Target, enhancer of rudimentary homolog from Galdieria: MGFSPVLVLVQWNRNKSSKTFYEYPSLEEALQGLCSWYENQLRQVQPHLVRIRYEANDLLHFLQQLTQLECLLYDSREGKYIPYGKEWIKQRMLGFLTRKANMK

Starting antibody Fv: VH: EVQLQQSGVELVRAGSSVKMSCKASGYTFTEYAMNWVKQRPGQGLEWIGYNYLLEGSTTYNEKFKGKTTLTVDKSSNTAYMQLRSLTSEDSAVYFCARDLRKYTMLRFGYWGQGTTLTVSS VL: DIQMTQIPSSLSASLGDRVSISCRASQDVGFARNWYQQKPDGTIKLLIYFIKFLHSGVPSRFSGSGSGTDYSLTISNLEQEDIATYFCQQLSNGQYTFGGGTKLEIK

Predicted starting complex, target first:
Amino acid sequence: MGFSPVLVLVQWNRNKSSKTFYEYPSLEEALQGLCSWYENQLRQVQPHLVRIRYEANDLLHFLQQLTQLECLLYDSREGKYIPYGKEWIKQRMLGFLTRKANMK
Amino acid sequence: EVQLQQSGVELVRAGSSVKMSCKASGYTFTEYAMNWVKQRPGQGLEWIGYNYLLEGSTTYNEKFKGKTTLTVDKSSNTAYMQLRSLTSEDSAVYFCARDLRKYTMLRFGYWGQGTTLTVSS
Amino acid sequence: DIQMTQIPSSLSASLGDRVSISCRASQDVGFARNWYQQKPDGTIKLLIYFIKFLHSGVPSRFSGSGSGTDYSLTISNLEQEDIATYFCQQLSNGQYTFGGGTKLEIK
């Protein structure tokens, strides 16, 4: 049984039953997954919009308002996940969004 | 600076129609949603609907479908709200309000001063 | 339709007090929850968006919090200019819903 390279732990609100986790094959895919979470939230609140567009700052605020958000990177040499918090995730997200904008 | 200038006080008879305006300045009119909100005297706020020109769409609160028509004039940067078949329940202050950010419709960042409508029998 | 209950409907407090206003939605509608201030002259301004983020120019004595179906606005160190009516708002399924309002008075 292999370990997923990246886990994202989230608690959506103060209700502890809202805790869950998601598995990703890479940090880049985890960051894209976080974007997709926000995009899905936008679709739910604005289902009539044909096109989903948003400013980076709104996504970062969405992530900041989550009760808990951690990114765990598997270190195979140590046999454990290394945790990274919201501020680390937000910095990586900003870089990710900048690279996506430049590739277009 | 963003400004939303609404038309003045309206006094109209029951059964007629009225069309009020909200002239926008200080931003690119076509990139932001324009909302309309009703406030009866001493009461809370009710969202009426919006125009979103980037997608050419208009969305209404179900309570106001059939009562209102929301239109825009791109050449004059003006949004309009028409109310038809007026009754005393339509007497209220009506606000236009622009979404805070382009491309999304999440919060009303800028508000007009309001237009007071009084419907007489 | 999502129902919004805002409490209290009116509130009387002294200068310097800390007050809280609550909103409850009939179901959890996520992050798009905002607060507005309507001054006695009728002008309306955005205070807080996405539950807890202050809009530009809003004093730091205003704060927001919440989760699930409940969220609140807190005003610390109440000042005379805070006399206003406060409205919560949420967006769900393309529809905006406002709370009934809380009229704040200074005694």
């Amino acid at each position: 049984m292999g370990f997923s390279p990246v886990l994202v732990l989230v608690q959506w609100n103060r209700n502890k039953s809202s805790k869950t986790f998601y598995e990703y094959p890479s940090l880049e895919e985890a960051l894209q997954g976080l974007c997709s979470w926000y995009e899905n939230q936008l679709r739910q609140v604005q289902p009539h919009l044909v096109r989903i567009r948003y400013e980076a700052n709104d996504l970062l605020h969405f992530l900041q308002q989550l009760t808990q958000l951690e990114c765990l990177l598997y270190d195979s040499r140590e046999g454990k996940y290394i945790p990274y918090g919201k501020e680390w995730i937000k910095q990586r997200m900003l870089g990710f969004l900048t690279r996506k904008a430049n590739m277009k | 600076e963003v400004q939303l200038q609404q038309s003045g006080v309206e006094l109209v008879r029951a059964g007629s129609s009225v069309k009020m305006s909200c002239k926008a300045s200080g931003y690119t009119f076509t990139e932001y949603a324009m909302n309309w909100v009703k406030q009866r005297p001493g009461q809370g706020l009710e969202w009426i609907g919006y125009n979103y020109l980037l997608e050419g769409s208009t969305t209404y609160n179900e309570k106001f479908k059939g009562k209102t028509t929301l239109t825009v004039d791109k050449s004059s940067n003006t949004a309009y709200m028409q109310l038809r078949s007026l009754t005393s329940e339509d007497s209220a202050v009506y606000f236009c309000a622009r979404d805070l950010r382009k491309y999304t419709m999440l919060r009303f960042g800028y508000w007009g001063q309001g237009t007071t409508l009084t419907v007489s029998s | 339709d999502i129902q919004m209950t805002q409490i209290p409907s009116s509130l009387s407090a002294s200068l310097g007090d800390r007050v809280s206003i609550s909103c409850r939605a009939s179901q959890d509608v996520g992050f798009a929850r905002n607060w507005y201030q309507q001054k006695p002259d009728g002008t309306i301004k955005l205070l807080i968006y996405f539950i807890k983020f202050l809009h530009s120019g809003v004093p730091s004595r205003f704060s927001g919090s919440g989760s699930g179906t409940d969220y609140s606005l807190t005003i610390s160190n109440l000042e005379q200019e805070d006399i206003a009516t406060y409205f919560c708002q949420q967006l769900s399924n393309g529809q905006y819903t406002f709370g009934g309002g809380t009229k704040l008075e200074i005694k």

The site included a helical face of the target, with Y38, Q41, L42, Q44, V45, D58, H61, F62 and Q65, and the loop from Q46 to E55, which mixed nonpolar and charged side chains. Numbering is sequential along each chain, and antibody residues are marked heavy or light. All structures and effects on binding described here came from computational prediction, not from experiments. Each round was built on and compared with the best design so far, called the reference.

Round 1 combined heavy T59->L + heavy L106->D. Heavy T59 in CDR-H2 had grazed target H48, and heavy L106 in CDR-H3 had rested against target L42. The variant was a poorer predicted binder. The new leucine packed against target H48, but the aspartate found no steady partner, and light Y49 lost its hydrogen bond to target H61. Placing a charge beside a nonpolar helix surface probably cost more than the leucine returned.

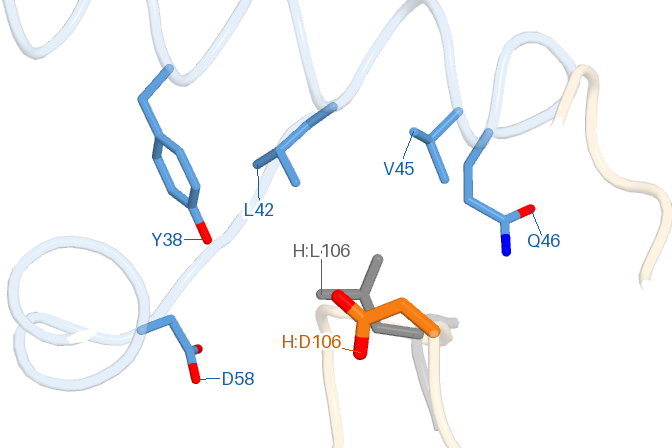
Heavy L106->D near target L42, V45 and Q46, with the old side chain gray, the new one orange and target residues blue. Throughout, dashed lines are the polar contacts of just the one model drawn; the text counts only contacts that most of the models share.

Round 2 tested heavy M105->D + light F31->R. Heavy M105 had touched target L49 and made a backbone hydrogen bond to target Q46, while light F31 in CDR-L1 had lain against target Y38, Q41 and F62. This gave a far poorer predicted binder. No reliable pose emerged, so the cause was uncertain, although both mutations put charges where hydrophobic side chains had packed.

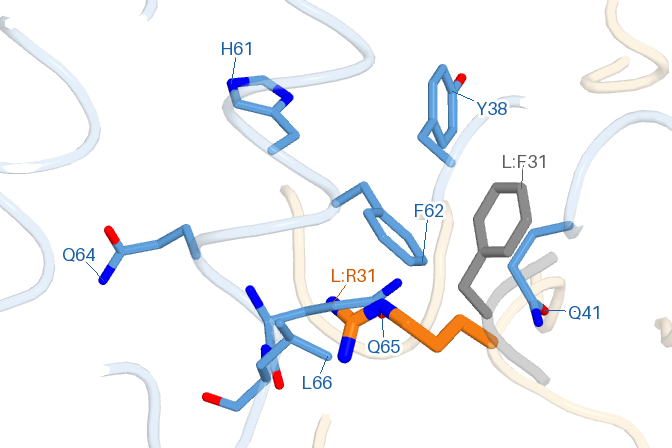
Light F31->R, overlaid on the reference pose, near target Y38, Q41 and F62.

In round 3 the mutations were heavy E55->D + light K52->H. Heavy E55 in CDR-H2 had packed against target L49 and V50 and hydrogen-bonded to the backbone of target V50 and R51. Light K52 in CDR-L2 had bonded to the target Q64 backbone and touched target Q65, close to the like charge of target K86. The result was a poorer predicted binder. Both new residues made only glancing contact, though heavy L54 reached target R53. Aspartate, one methylene shorter than glutamate, apparently could not reach the loop backbone.

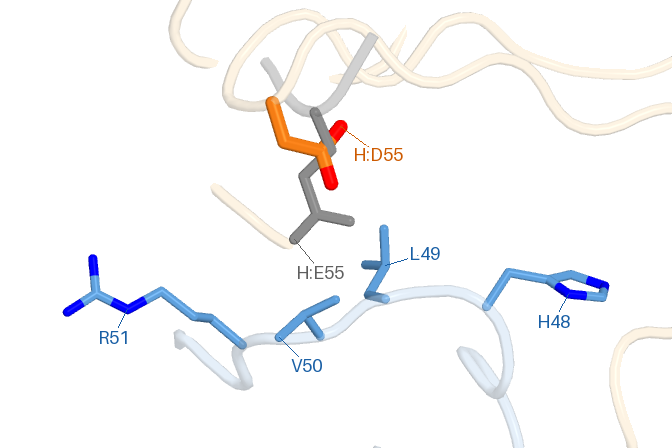
Heavy E55->D beside target L49, V50 and R51.

Round 4 introduced light F53->N + light G94->E. Light F53 had covered target H61, Q64 and Q65, and light G94 in CDR-L3 had shared a backbone hydrogen bond with target V45. The variant was a better predicted binder and became the reference. The glutamate kept that bond, packed against target P47 and hydrogen-bonded to target H48, whereas the asparagine only brushed the helix. Heavy E55 gained a salt bridge to target R53, and heavy R107 lost one to target D58. A fuller grip on the loop was a plausible reason, but neither mutation was tested alone.

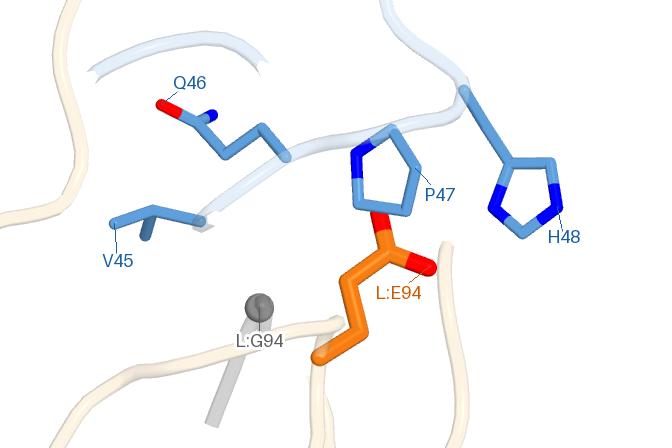
Light G94->E beside target V45, Q46, P47 and H48.

Round 5 paired heavy K102->R + light N53->F. Heavy K102 in CDR-H3 had leaned on target E55, and light N53 had skimmed target H61 and Q65. The pair made a poorer predicted binder. The arginine formed a salt bridge with target E55 and the phenylalanine recovered its helix contacts, but heavy R101 lost its own bridge to that glutamate and light K52 lost a hydrogen bond to the target Q65 backbone. The new contacts may simply have displaced useful ones.

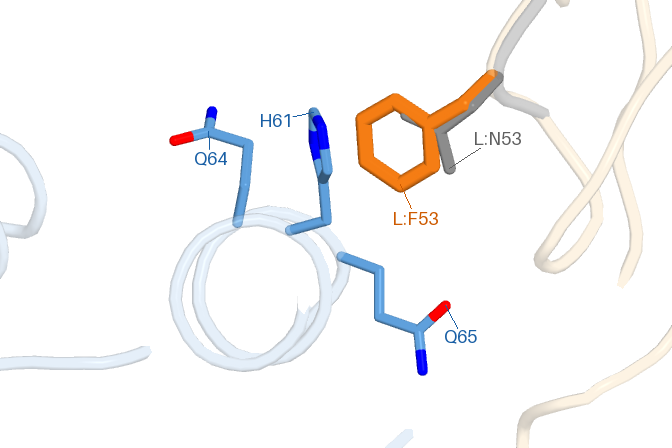
Light N53->F near target H61, Q64 and Q65, with the reference overlaid on the variant's pose.

Heavy Y50->S + heavy Y103->Q followed in round 6. Heavy Y50 had only just reached target Q46, whereas heavy Y103 had spread across target R53, Y54 and E55. A far poorer predicted binder resulted, and it could not be placed with confidence. Losing a broad aromatic surface against the loop was one likely cause, though shrinking heavy Y50 could also have disturbed the antibody's own packing.

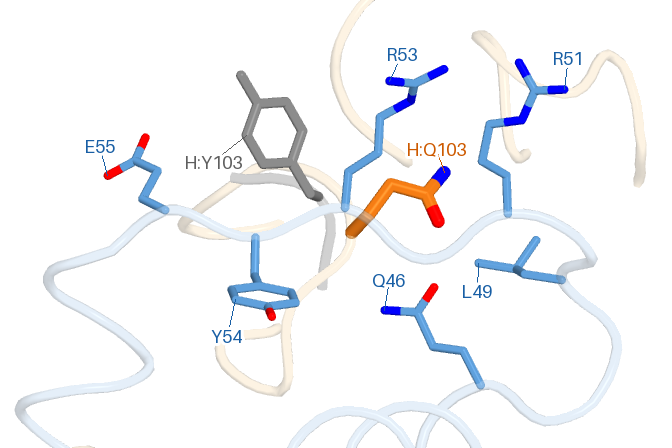
Heavy Y103->Q near target R53, Y54 and E55.

Round 7 examined heavy K102->R + heavy L106->E. The lysine had contacted target E55, and the leucine target L42 and V45. The design was a far poorer predicted binder, with no dependable pose to inspect. As in round 1, an acid had replaced heavy L106, suggesting that this nonpolar patch of the target accepted charge badly.

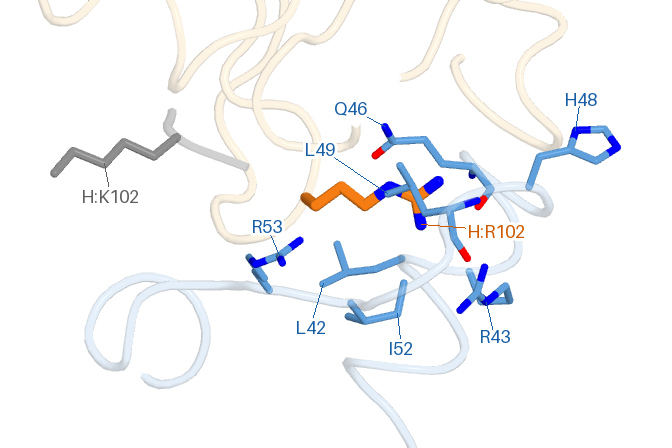
Heavy K102->R, overlaid on the reference pose, with target L42, Q46, L49 and R53.

Round 8 brought heavy E55->R + heavy T104->V. Heavy E55 had held the backbone of target V50 and R51 and formed a salt bridge with target R53, while heavy T104 had touched target L42. The variant proved a far poorer predicted binder, and its contacts could not be assigned. Arginine cannot accept hydrogen bonds as a carboxylate does, and it would probably have been repelled by target R51 and R53.

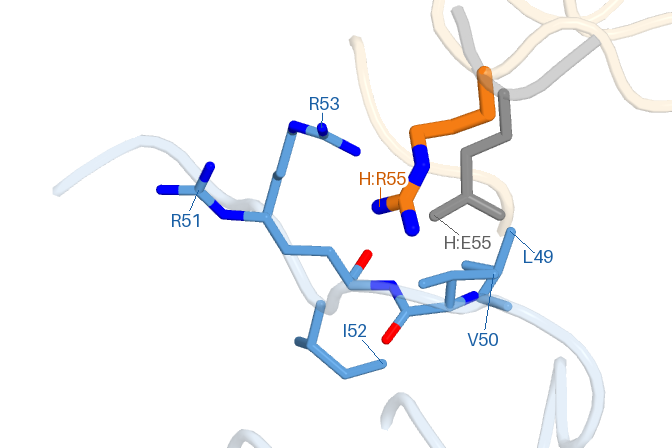
Heavy E55->R, overlaid on the reference pose, near target V50, R51 and R53.

Round 9 changed neighbors in CDR-H2, heavy L54->Q + heavy E55->M. The leucine had lain against target R53, next to the glutamate's hydrogen bonds and salt bridge. Together they gave a far poorer predicted binder whose position on the target was unresolved. Methionine is about as long as glutamate but uncharged, so reach alone seemed insufficient, although the loss of the leucine may have contributed.

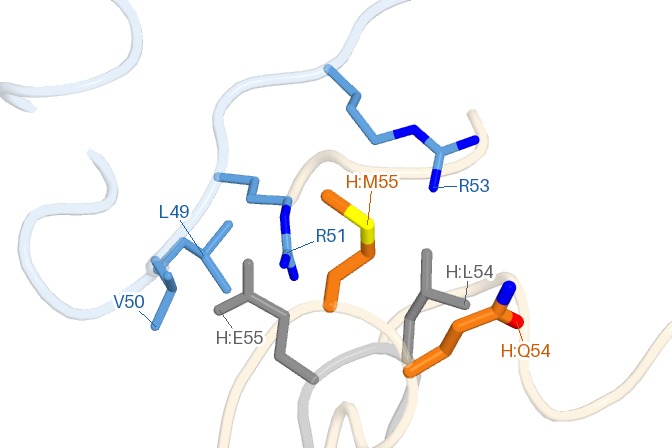
Heavy L54->Q + heavy E55->M near target L49, V50, R51 and R53.

Round 10 tried heavy M105->R + light N53->Y. Heavy M105 had met target Q46 through packing and a backbone hydrogen bond, and light N53 had made faint contact with target H61 and Q65. This was a far poorer predicted binder. Without a trustworthy pose, contacts could not explain it, but a charge at heavy 105 and a ring at light 53 had each accompanied an earlier decline.

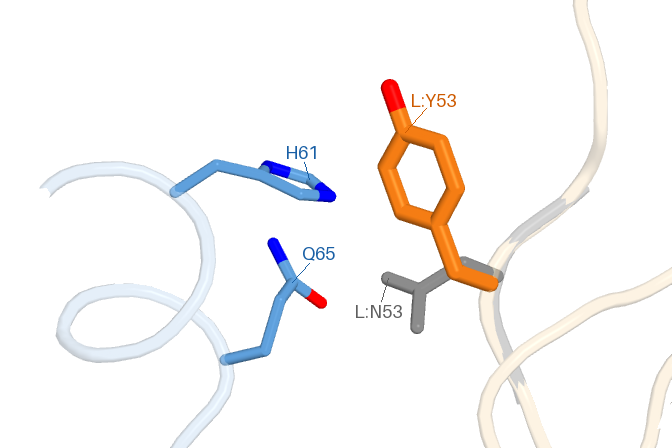
Light N53->Y, overlaid on the reference pose, near target H61 and Q65.

In round 11, heavy K102->R + light N53->H replaced the lysine lying against target E55 and the asparagine at the edge of target H61 and Q65. The outcome was a poorer predicted binder. The arginine added a salt bridge to target E55, the histidine packed against both helix residues, and heavy M105 regained target L49. These gains did not account for the decline.

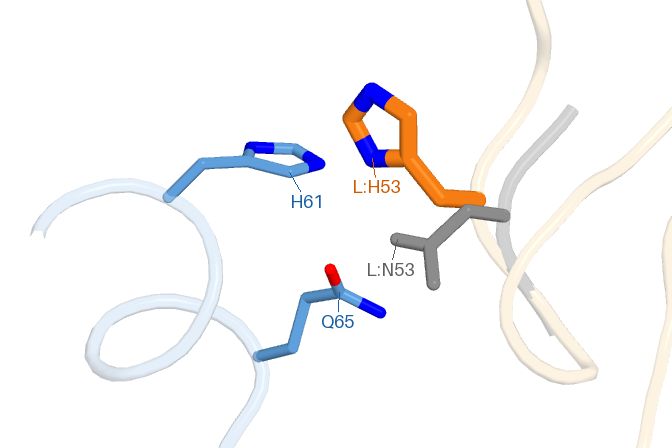
Light N53->H beside target H61 and Q65.

Round 12 applied heavy E55->W + light N93->F. Heavy E55 had engaged target L49, V50, R51 and R53, and light N93 had bonded backbone to backbone with target Q44. The variant was a far poorer predicted binder and lacked a credible pose. Tryptophan's bulk probably could not substitute for the carboxylate, while the part played by the phenylalanine remained unknown.

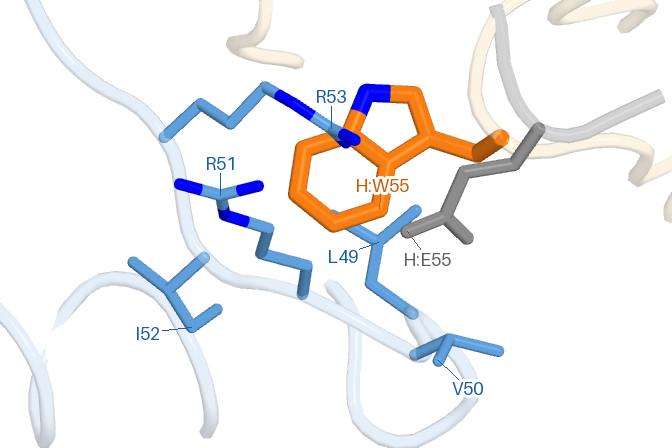
Heavy E55->W, overlaid on the reference pose, near target L49, V50, R51 and R53.

Round 13 joined heavy K102->R + light K52->H. Heavy K102 had packed against target E55, and light K52 had hydrogen-bonded to the target Q65 backbone. This produced a better predicted binder, and both mutations were carried forward in the new reference. The arginine kept its packing and added a salt bridge to target E55, and the histidine settled against target Q65. The added ion pair may have helped. Each mutation had also appeared in poorer variants, however, so either their earlier partners had been harmful or the gain needed both.

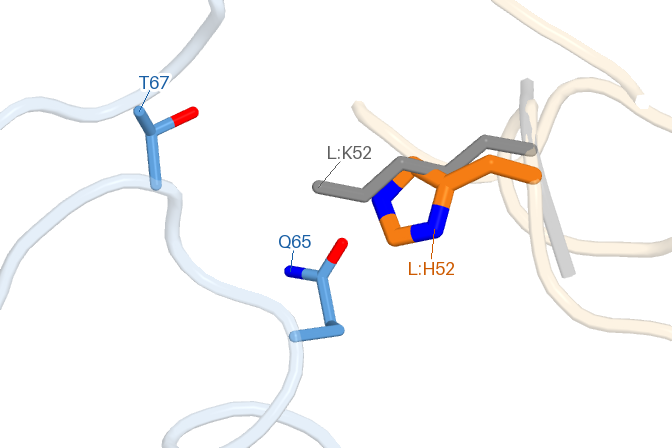
Light K52->H beside target Q65 and T67.

Round 14 consisted of heavy R101->K + light E94->S. Heavy R101 had formed salt bridges with target E55 and D58, and light E94 had contacted target V45, P47 and H48. The design was a far poorer predicted binder. The lysine bridged only to target E55, with heavy R107 taking up target D58, and the serine kept only the backbone bond to target V45. Heavy Y50 also lost a hydrogen bond to target Q46. Arginine's broad guanidinium group probably spanned the acids better, and serine seemed too short to reach target H48.

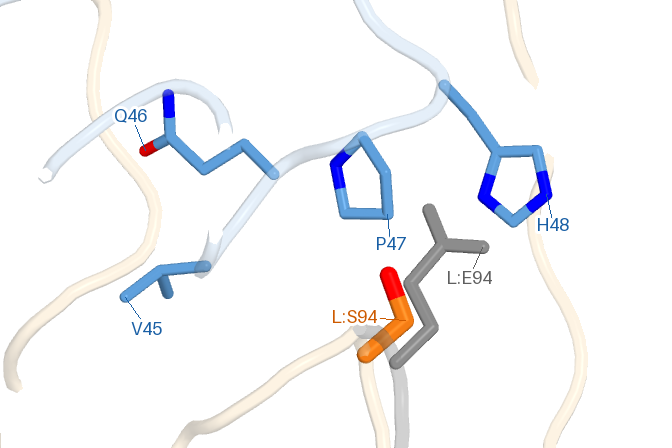
Light E94->S beside target V45, Q46, P47 and H48.

Round 15 made light H52->N + light E94->G. The histidine had rested on target Q65, and the glutamate side chain had reached target P47 and H48. A poorer predicted binder emerged. The asparagine still touched target Q65, but the glycine retained only the backbone bond to target V45, and heavy Y50 and heavy Y103 lost loop contacts. The resemblance to round 14 suggested that light E94 helped seat the target loop against both chains.

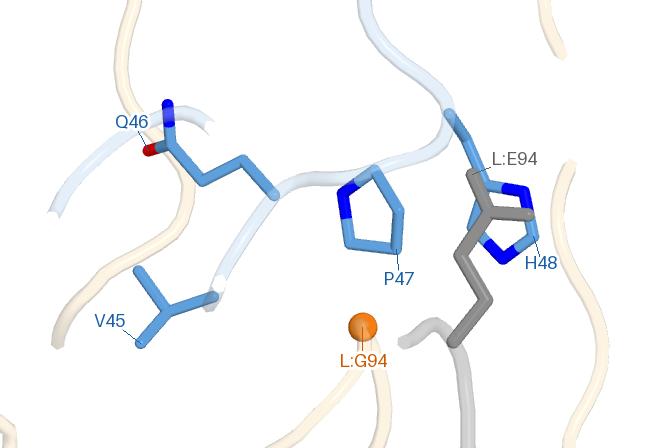
Light E94->G beside target V45, Q46, P47 and H48.

Round 16 tested heavy Y50->K + light H52->Y. Heavy Y50 had packed against and hydrogen-bonded to target Q46, and light H52 had touched target Q65. The combination was a far poorer predicted binder, and its placement was too uncertain to read. Round 6 had also removed heavy Y50, hinting that this tyrosine mattered, though neither round isolated it.

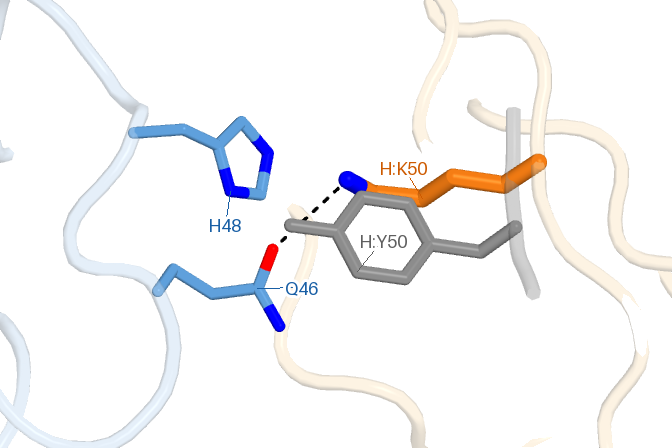
Heavy Y50->K near target Q46 and H48.

The best design overall was that of round 13, carrying heavy K102->R + light K52->H + light F53->N + light G94->E. It was a better predicted binder than the starting antibody, and its interface was modelled with moderate confidence.

Final antibody Fv: VH: EVQLQQSGVELVRAGSSVKMSCKASGYTFTEYAMNWVKQRPGQGLEWIGYNYLLEGSTTYNEKFKGKTTLTVDKSSNTAYMQLRSLTSEDSAVYFCARDLRRYTMLRFGYWGQGTTLTVSS VL: DIQMTQIPSSLSASLGDRVSISCRASQDVGFARNWYQQKPDGTIKLLIYFIHNLHSGVPSRFSGSGSGTDYSLTISNLEQEDIATYFCQQLSNEQYTFGGGTKLEIK

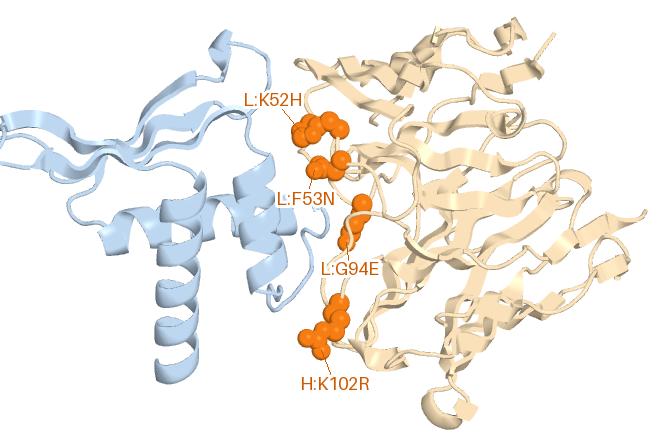
The whole final complex, with the target pale blue, the antibody pale orange and side chains that differ from the start as orange spheres.

Because mutations always came in pairs, the preferences of single positions remained inferences. The predictions favored a binder that held the target loop with long acidic side chains: heavy E55 at the backbone of target V50 and R51 and the charge of target R53, and light E94 at target P47 and H48. They favored arginines at heavy 101 and 102 facing the acidic patch of target E55 and D58. Aromatic and nonpolar residues supplied the packing, with heavy Y50 and heavy M105 on target Q46, heavy Y103 along target R53 to E55, heavy L106 on target L42, and light F31 on target Q41 and F62. Near target Q65, histidine at light 52 with a small, polar asparagine at light 53 fared best.

The predictions disfavored variants that shortened, neutralized or reversed the charge of heavy E55, trimmed light E94, removed the tyrosines at heavy 50 or 103, or put charges at heavy 105, heavy 106 or light 31. They also disfavored variants with a ring at light 53, even where it added contact with the target helix.